# Designing a minibinder against a Pseudomonas TonB family protein

The target is an energy transducer TonB family protein from Pseudomonas.

Target sequence: RRPPAARNGMSVEVMIEMLPDGTITNASVSRSSGDKPFDSSAVAAVRNVGRIPEMQQLPRATFDSLYRQRRIIFKPEDLSL

Starting minibinder: MRPIEDFSPSELREEIRAARPGARSIIRYVERRGLADTRKGRTLLAIARNFLDFAAELEREYRRQLAQ

Modelled complex:
């Protein structure tokens, strides 16, 4: 159980790797939140997405330079319903 | 990736222009399909927000360089 105060202001950084068609090929923690269960839930959420087809709208050079690998910052509210 | 401070103003402008439409398409997809109340949809919205936040960071750096 995470403390309520730890939920407020905490974040995890997940490094996402993709193919040009938007398929997510890797997701790993690049900066831990300090709460391993939250870190794990963020990685799992990215894996559940699986693919972001909208990456195909990017020019290939932009995809390769900026989006092939991206850090995504998640806060607890991003993953809760 | 290079530090964004090492990009030229024209490089920054081009990257900002390239990035925003894709992020907005993700948001529209989630909204049109009514997915915002699902785990997958909320994760996609978070990813799209991160892409837009990055574009805003590039824009702030662009403005900073022009003010020099």
């Amino acid at each position: 159980r995470r403390p309520p105060a730890a939920r407020n202001g905490m974040s995890v950084e997940v490094m996402i790797e993709m193919l040009p068609d938007g398929t997510i090929t890797n997701a790993s923690v690049s900066r831990s939140s300090g709460d391993k269960p939250f870190d794990s839930s963020a990685v799992a959420a990215v894996r559940n997405v699986g693919r972001i087809p909208e990456m195909q709208q990017l020019p290939r050079a932009t995809f390769d330079s900026l989006y092939r690998q991206r850090r995504i910052i998640f806060k607890p509210e991003d993953l809760s319903l | 990736m290079r530090p964004i401070e090492d990009f030229s103003p024209s490089e920054l402008r081009e990257e900002i222009r390239a990035a925003r439409p894709g992020a907005r398409s993700i948001i529209r997809y989630v909204e049109r399909r009514g997915l915002a109340d699902t785990r997958k949809g909320r994760t996609l919205l978070a990813i799209a927000r991160n892409f837009l936040d990055f574009a805003a960071e590039l824009e702030r750096e662009y403005r900073r360089q022009l003010a020099q």

Every structure and binding outcome here is computed, with nothing measured in the lab.

## The helices facing the target's Glu54 and Arg70

The first candidate changes isoleucine 26 to phenylalanine, where the binder's first helix rests on the target's Ile52 and Glu54. It is predicted to bind worse than the starting design, our initial reference. The ring keeps Glu54 but loses Ile52, suggesting a poorer fit in this setting.

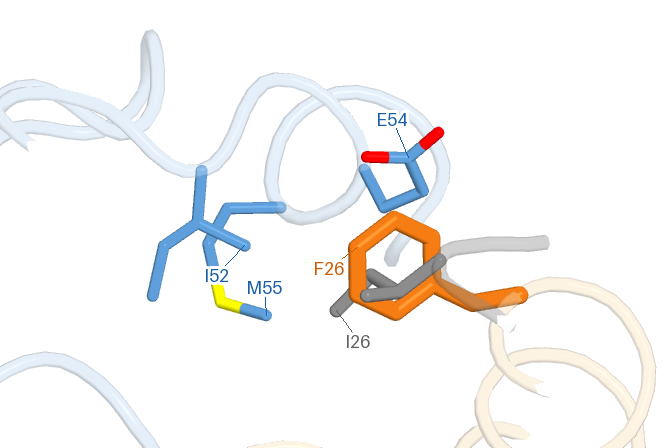
Isoleucine 26 to phenylalanine, with the old side chain gray, the new one orange, and the target's Ile52, Glu54 and Met55 blue. The close-ups each come from a single predicted structure, whose polar contacts are dashed; a bond that most other predictions lack is treated as absent in the text.

Next come two replacements in the second helix: lysine 40 to tyrosine, against the target's Val49, and phenylalanine 54 to arginine, against its Leu66 and Arg70. The modelled interface is likely worse than the reference's. Tyr40 still touches Val49, but Arg54 loses Leu66 and brings a positive charge close to Arg70. Repulsion is plausible, though the pair leaves the cause uncertain.

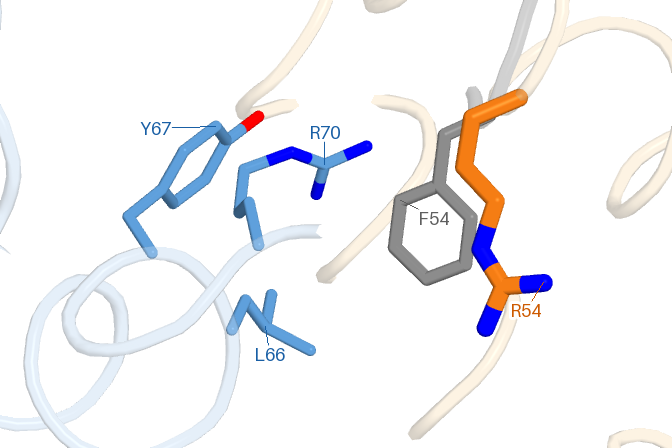
Phenylalanine 54 to arginine, beside the target's Leu66, Tyr67 and Arg70.

One turn away, the binder's Phe51 lies against the target's Met55, Tyr67, Arg70 and Ile72. Changing phenylalanine 51 to arginine likely makes a far looser binder. Met55 and Ile72 drop out of reach, and contacts along the first helix rearrange. The largely hydrophobic patch probably accommodates a charge badly, especially one that repels Arg70.

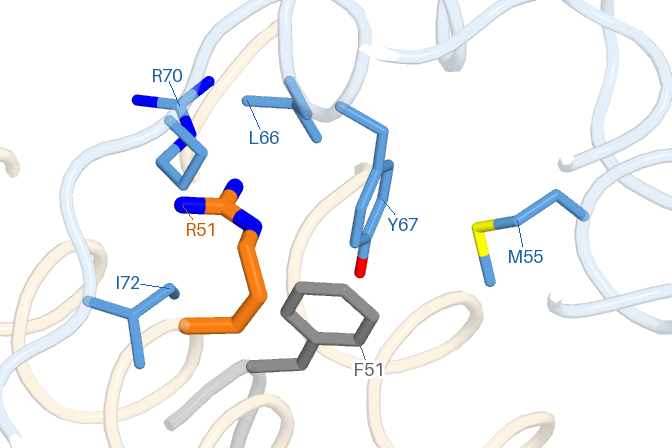
Phenylalanine 51 to arginine, among the target's Met55, Leu66, Tyr67, Arg70 and Ile72.

Changing phenylalanine 54 to isoleucine puts a smaller hydrophobic residue where the ring meets the target's Leu66 and Arg70. Predicted engagement falls below the reference's. Ile54 touches only Arg70, so being nonpolar seems insufficient without the ring's reach.

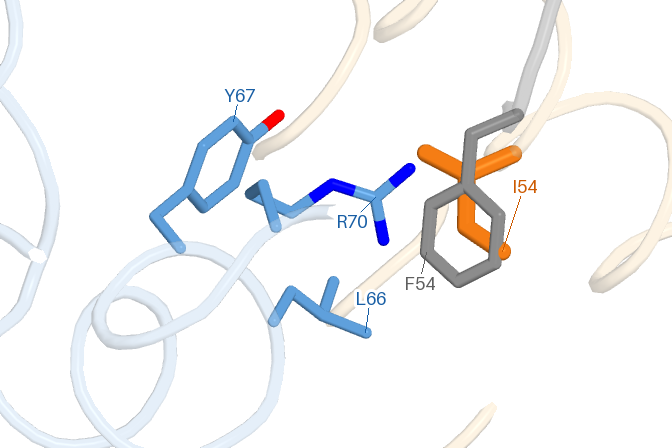
Phenylalanine 54 to isoleucine, with the target's Leu66, Tyr67 and Arg70.

Back on the first helix, tyrosine 29 to arginine replaces a residue that only grazes the target's Glu54. The candidate is predicted to bind better and becomes the reference. Arg29 lies against the target's Pro53 and forms a salt bridge with Glu54, a pairing of opposite charges that likely explains the gain.

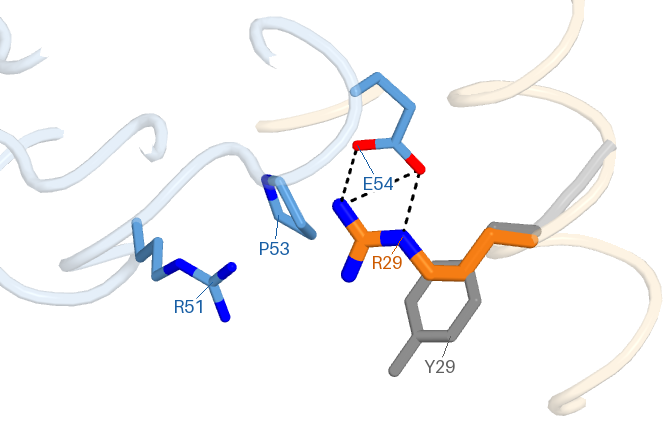
Tyrosine 29 to arginine, near the target's Arg51, Pro53 and Glu54.

## The binder's N-terminus and the target's hydrophobic patches

The next candidate combines methionine 1 to glutamine with glycine 22 to leucine. Met1, in the binder's opening loop, touches the target's Leu66, while Gly22, in the first helix, hardly reaches its Glu54 and Gln57. The modelled interface is likely better, and both replacements enter the reference.

Gln1 hydrogen-bonds to the target's backbone at Ser65, Leu66 and Gln69. Leu22 nestles against its Glu54, Met55, Leu58 and Tyr67, although the binder's Phe51 loses touch with Ile72. New polar bonds and a filled gap could each help, and their shares cannot be separated.

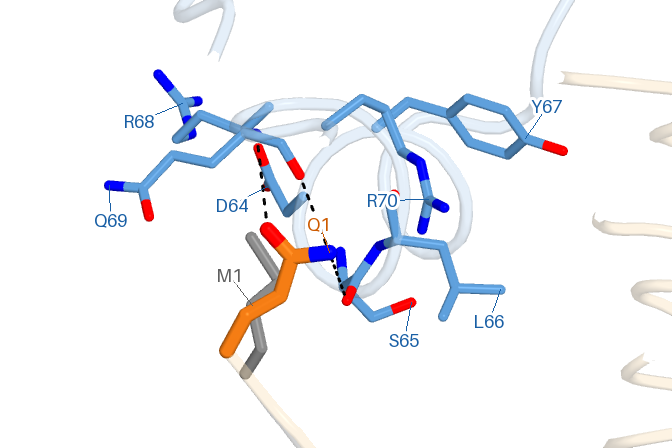
Methionine 1 to glutamine, alongside the target's stretch from Asp64 to Arg70.

Leucine 44 to asparagine puts a polar group where the second helix touches the target's Val49. The binder is likely neither tighter nor looser, so the reference stays. Asn44 keeps the contact, which apparently does not require a hydrophobic side chain.

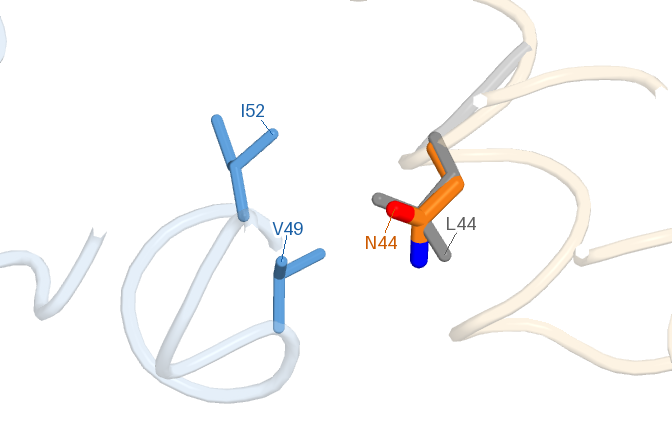
Leucine 44 to asparagine, by the target's Val49 and Ile52.

Another candidate pairs phenylalanine 7 to serine with phenylalanine 51 to lysine. The first ring sits in the opening loop against the target's Leu66, and the second now touches its Met55 and Tyr67. Predicted engagement is greatly reduced. Ser7 makes no lasting contact, while Lys51 loses Met55 and sits near the target's Arg70. This echoes the earlier arginine, though the lost Phe7 ring may also matter.

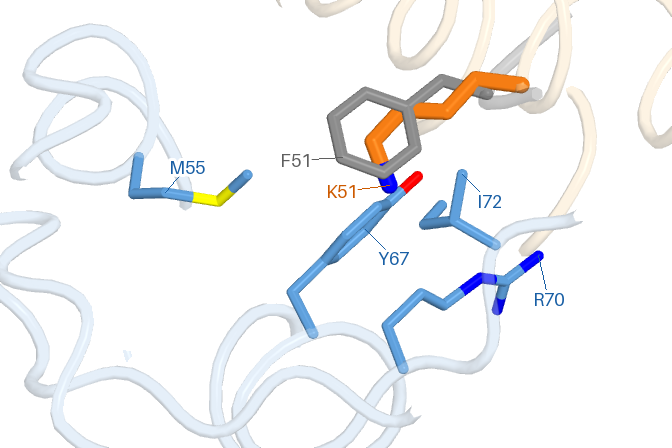
Phenylalanine 51 to lysine, among the target's Met55, Tyr67, Arg70 and Ile72.

Glutamine 1 to leucine comes with asparagine 50 to serine. Gln1 bonds to the target's backbone around Leu66, and Asn50, in the second helix, touches its Ile72 and Ile73 and bonds to the Ile73 backbone. The candidate is predicted to bind no differently and is not kept. Leu1 gives up the hydrogen bonds but touches Leu66 and Gln69, while Ser50 preserves the bond to Ile73. The glutamine's bonds therefore look dispensable in this combination.

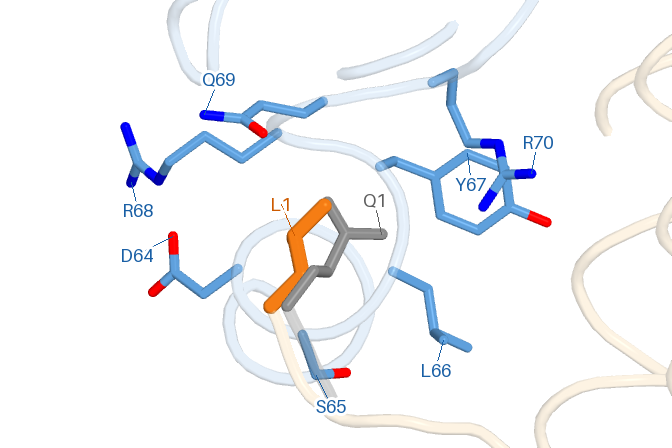
Glutamine 1 to leucine, alongside the target's Asp64 through Arg70.

Next, arginine 39 to isoleucine alters a second-helix residue that brushes the target's Leu81, and phenylalanine 51 to leucine alters the ring on its Met55 and Tyr67. The modelled interface is likely equal to the reference's, which stays. Ile39 settles against Leu81, and Leu51 retains only Tyr67. A smaller uncharged residue seems acceptable at 51, unless Ile39 masks a loss.

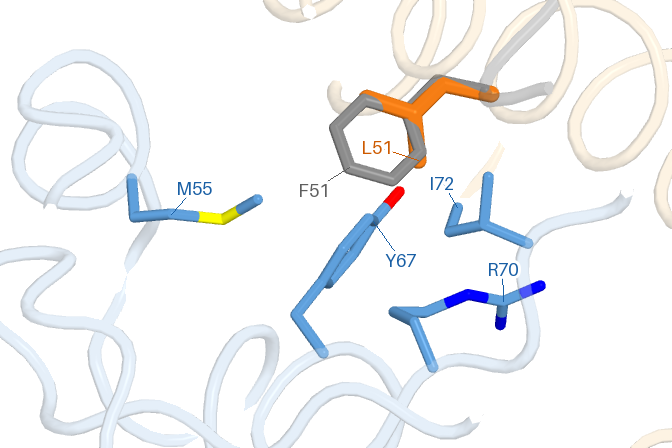
Phenylalanine 51 to leucine, with the target's Met55, Tyr67, Arg70 and Ile72.

Phenylalanine 54 to isoleucine returns on the current reference, where the ring spans the target's Leu66, Tyr67 and Arg70. It likely makes a looser binder. Again only Arg70 remains in contact, and the binder's Gln1 also slips off Ser65 and Leu66. The broad ring appears to support this whole corner of the interface.

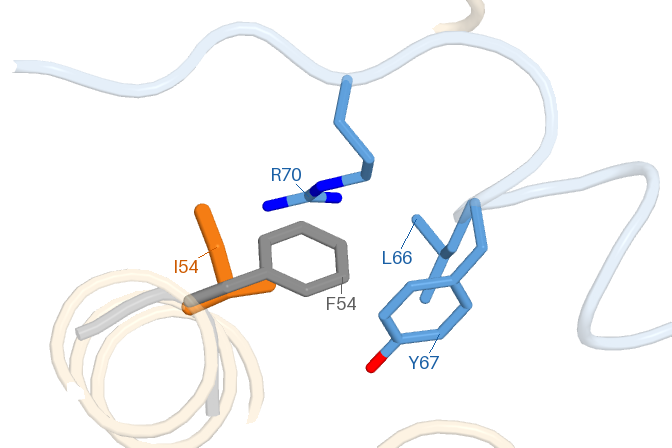
Phenylalanine 54 to isoleucine, facing the target's Leu66, Tyr67 and Arg70.

## Around the target's Gln57, Ile52 and Val49

The binder's Ser25 touches the target's Glu54 and hydrogen-bonds to its Gln57. With serine 25 to alanine, predicted engagement is comparable, and the reference stands. Ala25 keeps Glu54 but cannot make the bond, which may be worth little when water can satisfy the same groups.

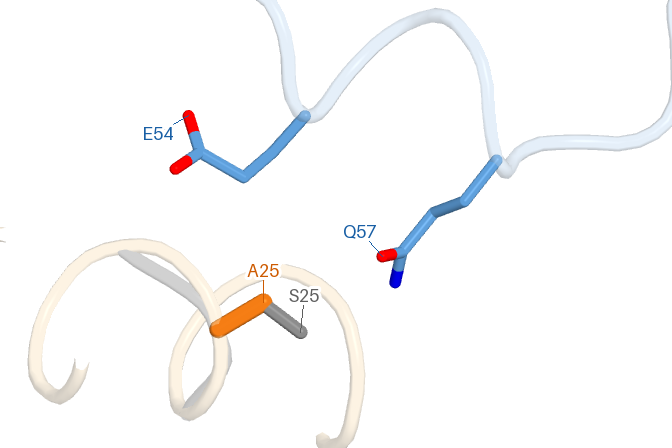
Serine 25 to alanine, near the target's Glu54 and Gln57.

Isoleucine 26 to phenylalanine, against the target's Ile52 and Glu54, now comes with arginine 39 to methionine, at the fringe of its Leu81. The candidate is predicted to bind no differently and is set aside. This time Phe26 keeps both partners, and Met39 reaches the target's Leu79 and Leu81. The altered surroundings may suit the ring, or the methionine may offset its cost.

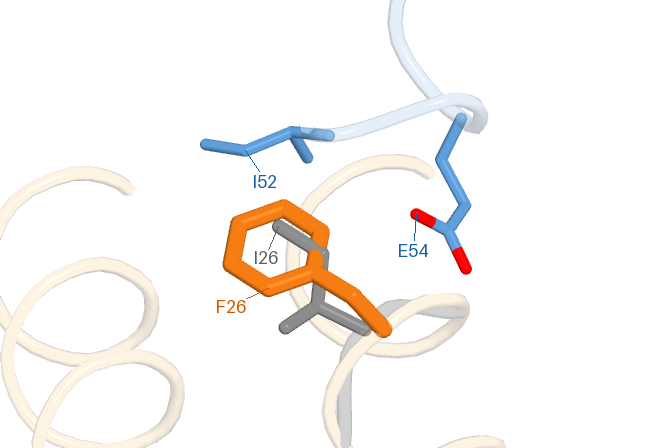
Isoleucine 26 to phenylalanine, against the target's Ile52 and Glu54.

Leucine 44 to histidine revisits the contact with the target's Val49. The modelled interface is likely on a par with the reference's, and leucine stays. His44 still touches Val49, as asparagine did, reinforcing the impression of a permissive position.

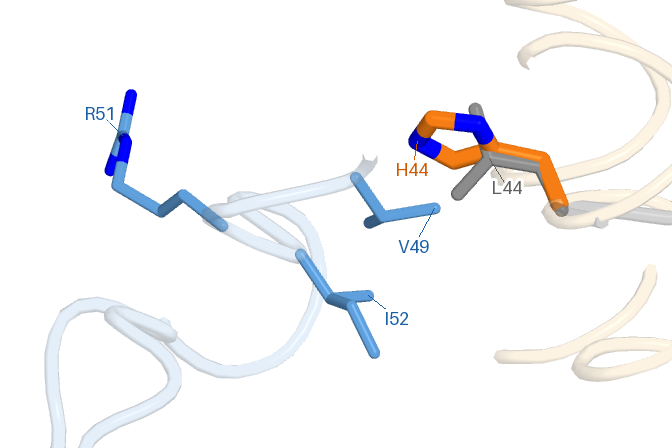
Leucine 44 to histidine, by the target's Val49, Arg51 and Ile52.

## Along the target's Arg70 strand and Gln57 edge

Asparagine 50 to serine, facing the target's Ile72 and Ile73, is combined with phenylalanine 54 to arginine, facing its Leu66, Tyr67 and Arg70. The pair likely makes a looser binder. Ser50 again holds the Ile73 backbone bond, but Arg54 loses all the ring's packing and puts like charge near Arg70. Since serine was tolerated in another pairing, arginine is the likelier cause.

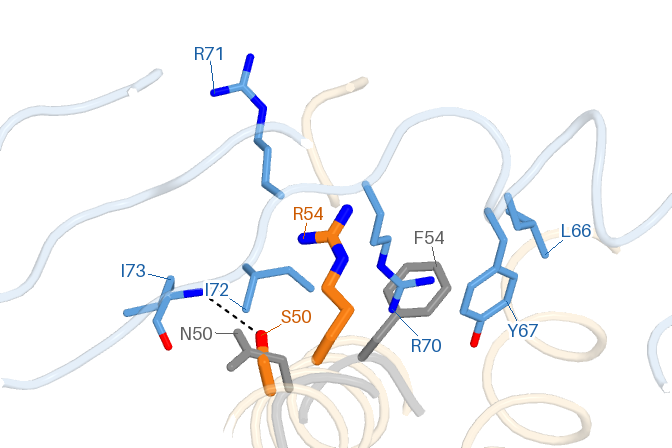
Asparagine 50 to serine and phenylalanine 54 to arginine, with the target's Leu66, Tyr67 and Arg70 through Ile73.

Proline 21 to threonine changes a first-helix residue that skims the target's Gln57, and leucine 52 to phenylalanine changes a second-helix residue with no persistent target contact. Predicted engagement improves, making this the reference. Neither position gains a contact, although the binder's Gln1 and Arg2 form new hydrogen bonds to the target's backbone at Arg68 and Ser65, respectively. The contacts offer no clear explanation, and an effect on the binder's own shape is only a possibility.

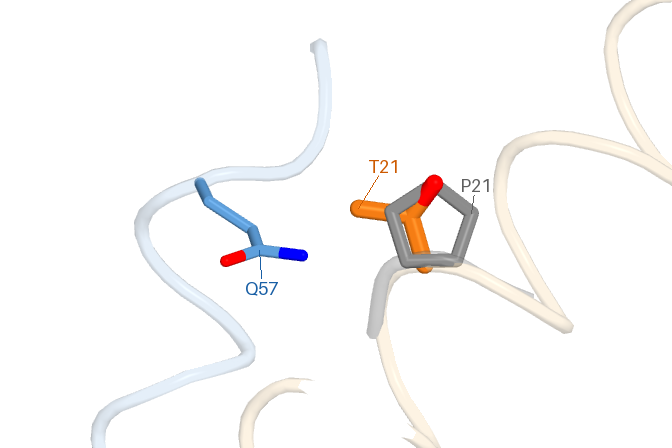
Proline 21 to threonine, near the target's Gln57.

Phenylalanine 51 to isoleucine shrinks the side chain resting on the target's Met55 and Tyr67. The candidate is predicted to bind no differently, so phenylalanine stays. Ile51 scarcely reaches Tyr67, while the binder's Leu22 regains a contact with the target's Leu58. With Leu22 covering the same patch, avoiding positive charge at 51 seems to matter more than keeping a ring.

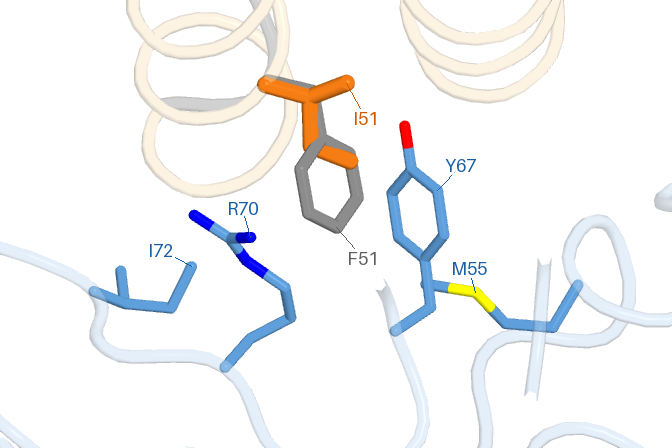
Phenylalanine 51 to isoleucine, among the target's Met55, Tyr67, Arg70 and Ile72.

Alanine 18 to tryptophan, in the first helix, comes with threonine 38 to phenylalanine, in the connecting loop. The old residues only graze the target's Leu58 and Leu81, respectively. The modelled interface is likely equal to the reference's, and neither replacement is kept. Trp18 spreads over the target's Gln57, Leu58, Pro59 and Thr62, while Phe38 finds no stable partner. More contact evidently need not mean a better prediction.

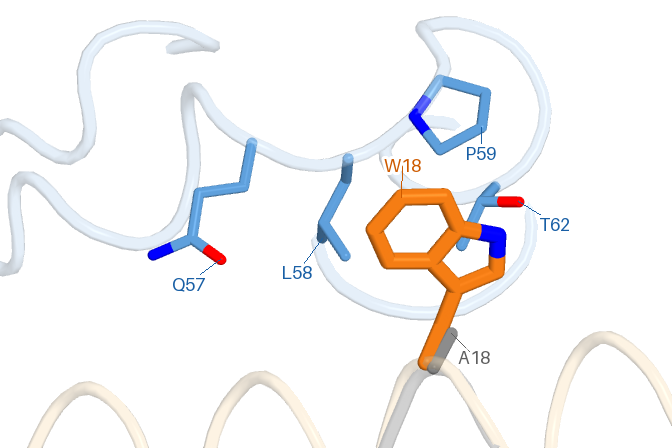
Alanine 18 to tryptophan, with the target's Gln57, Leu58, Pro59 and Thr62.

Threonine 21 to asparagine, at the edge of the target's Gln57, is paired with isoleucine 47 to asparagine, where the second helix meets its Ile52 and Ile72. The binder is likely neither tighter nor looser, leaving the reference unchanged. Asn21 stays peripheral, and Asn47 keeps only Ile72, which the binder's Phe51 now also touches. The contacts do not clearly explain why a polar residue is tolerated here.

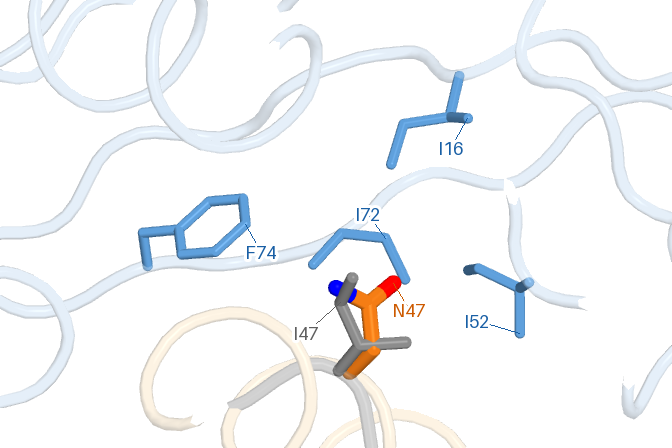
Isoleucine 47 to asparagine, among the target's Ile16, Ile52, Ile72 and Phe74.

## What this target wants from a binder

The best design carries Gln1, Thr21, Leu22, Arg29 and Phe52. It is predicted to bind far better than the start, with a confidently modelled interface.

Final minibinder: QRPIEDFSPSELREEIRAARTLARSIIRRVERRGLADTRKGRTLLAIARNFFDFAAELEREYRRQLAQ

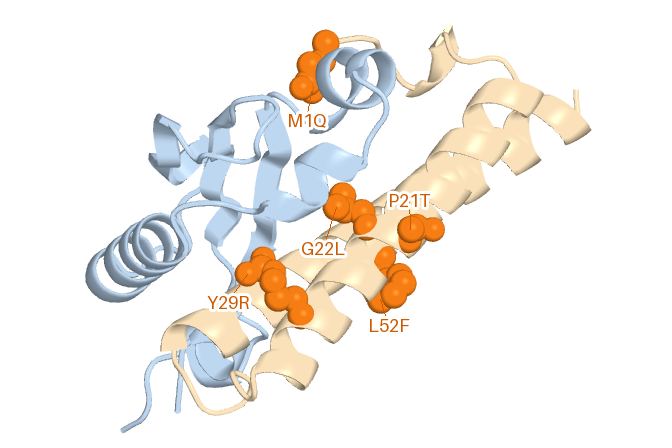
The final complex, with the target pale blue, the binder pale orange and side chains that differ from the start as orange spheres.

The predictions favor hydrophobic cover over the target's Met55, Leu66 and Tyr67, supplied by the binder's Phe7, Leu22, Phe51 and Phe54. Position 54 does best with its aromatic ring, while 51 accepts a smaller nonpolar residue. Both disfavor positive charge, probably because the target's Arg70 is close. Positive charge is favored instead at binder position 29, opposite the target's Glu54, and isoleucine remains the safer choice at 26.

Along the second helix, the models keep a hydrogen-bonding side chain at 50 for the target's Ile73 backbone, Thr43 and Ala46 against its Phe74, Arg49 paired with its Asp78, and Arg42 bonded to its Glu77 and Ser80 backbone. Of these binder positions, only 50 is varied, so the others' importance is untested.

Gln1 with Leu22, and Thr21 with Phe52, are favored as pairs, with no credit assignable to one member. Binder positions 25 and 44 look permissive, and the tested combinations with more hydrophobic residues at 18, 38 or 39 bring no net predicted gain. Above all, the predictions favor keeping the hydrophobic patch covered, offering Glu54 a positive partner, and keeping arginine and lysine away from the target's Arg70.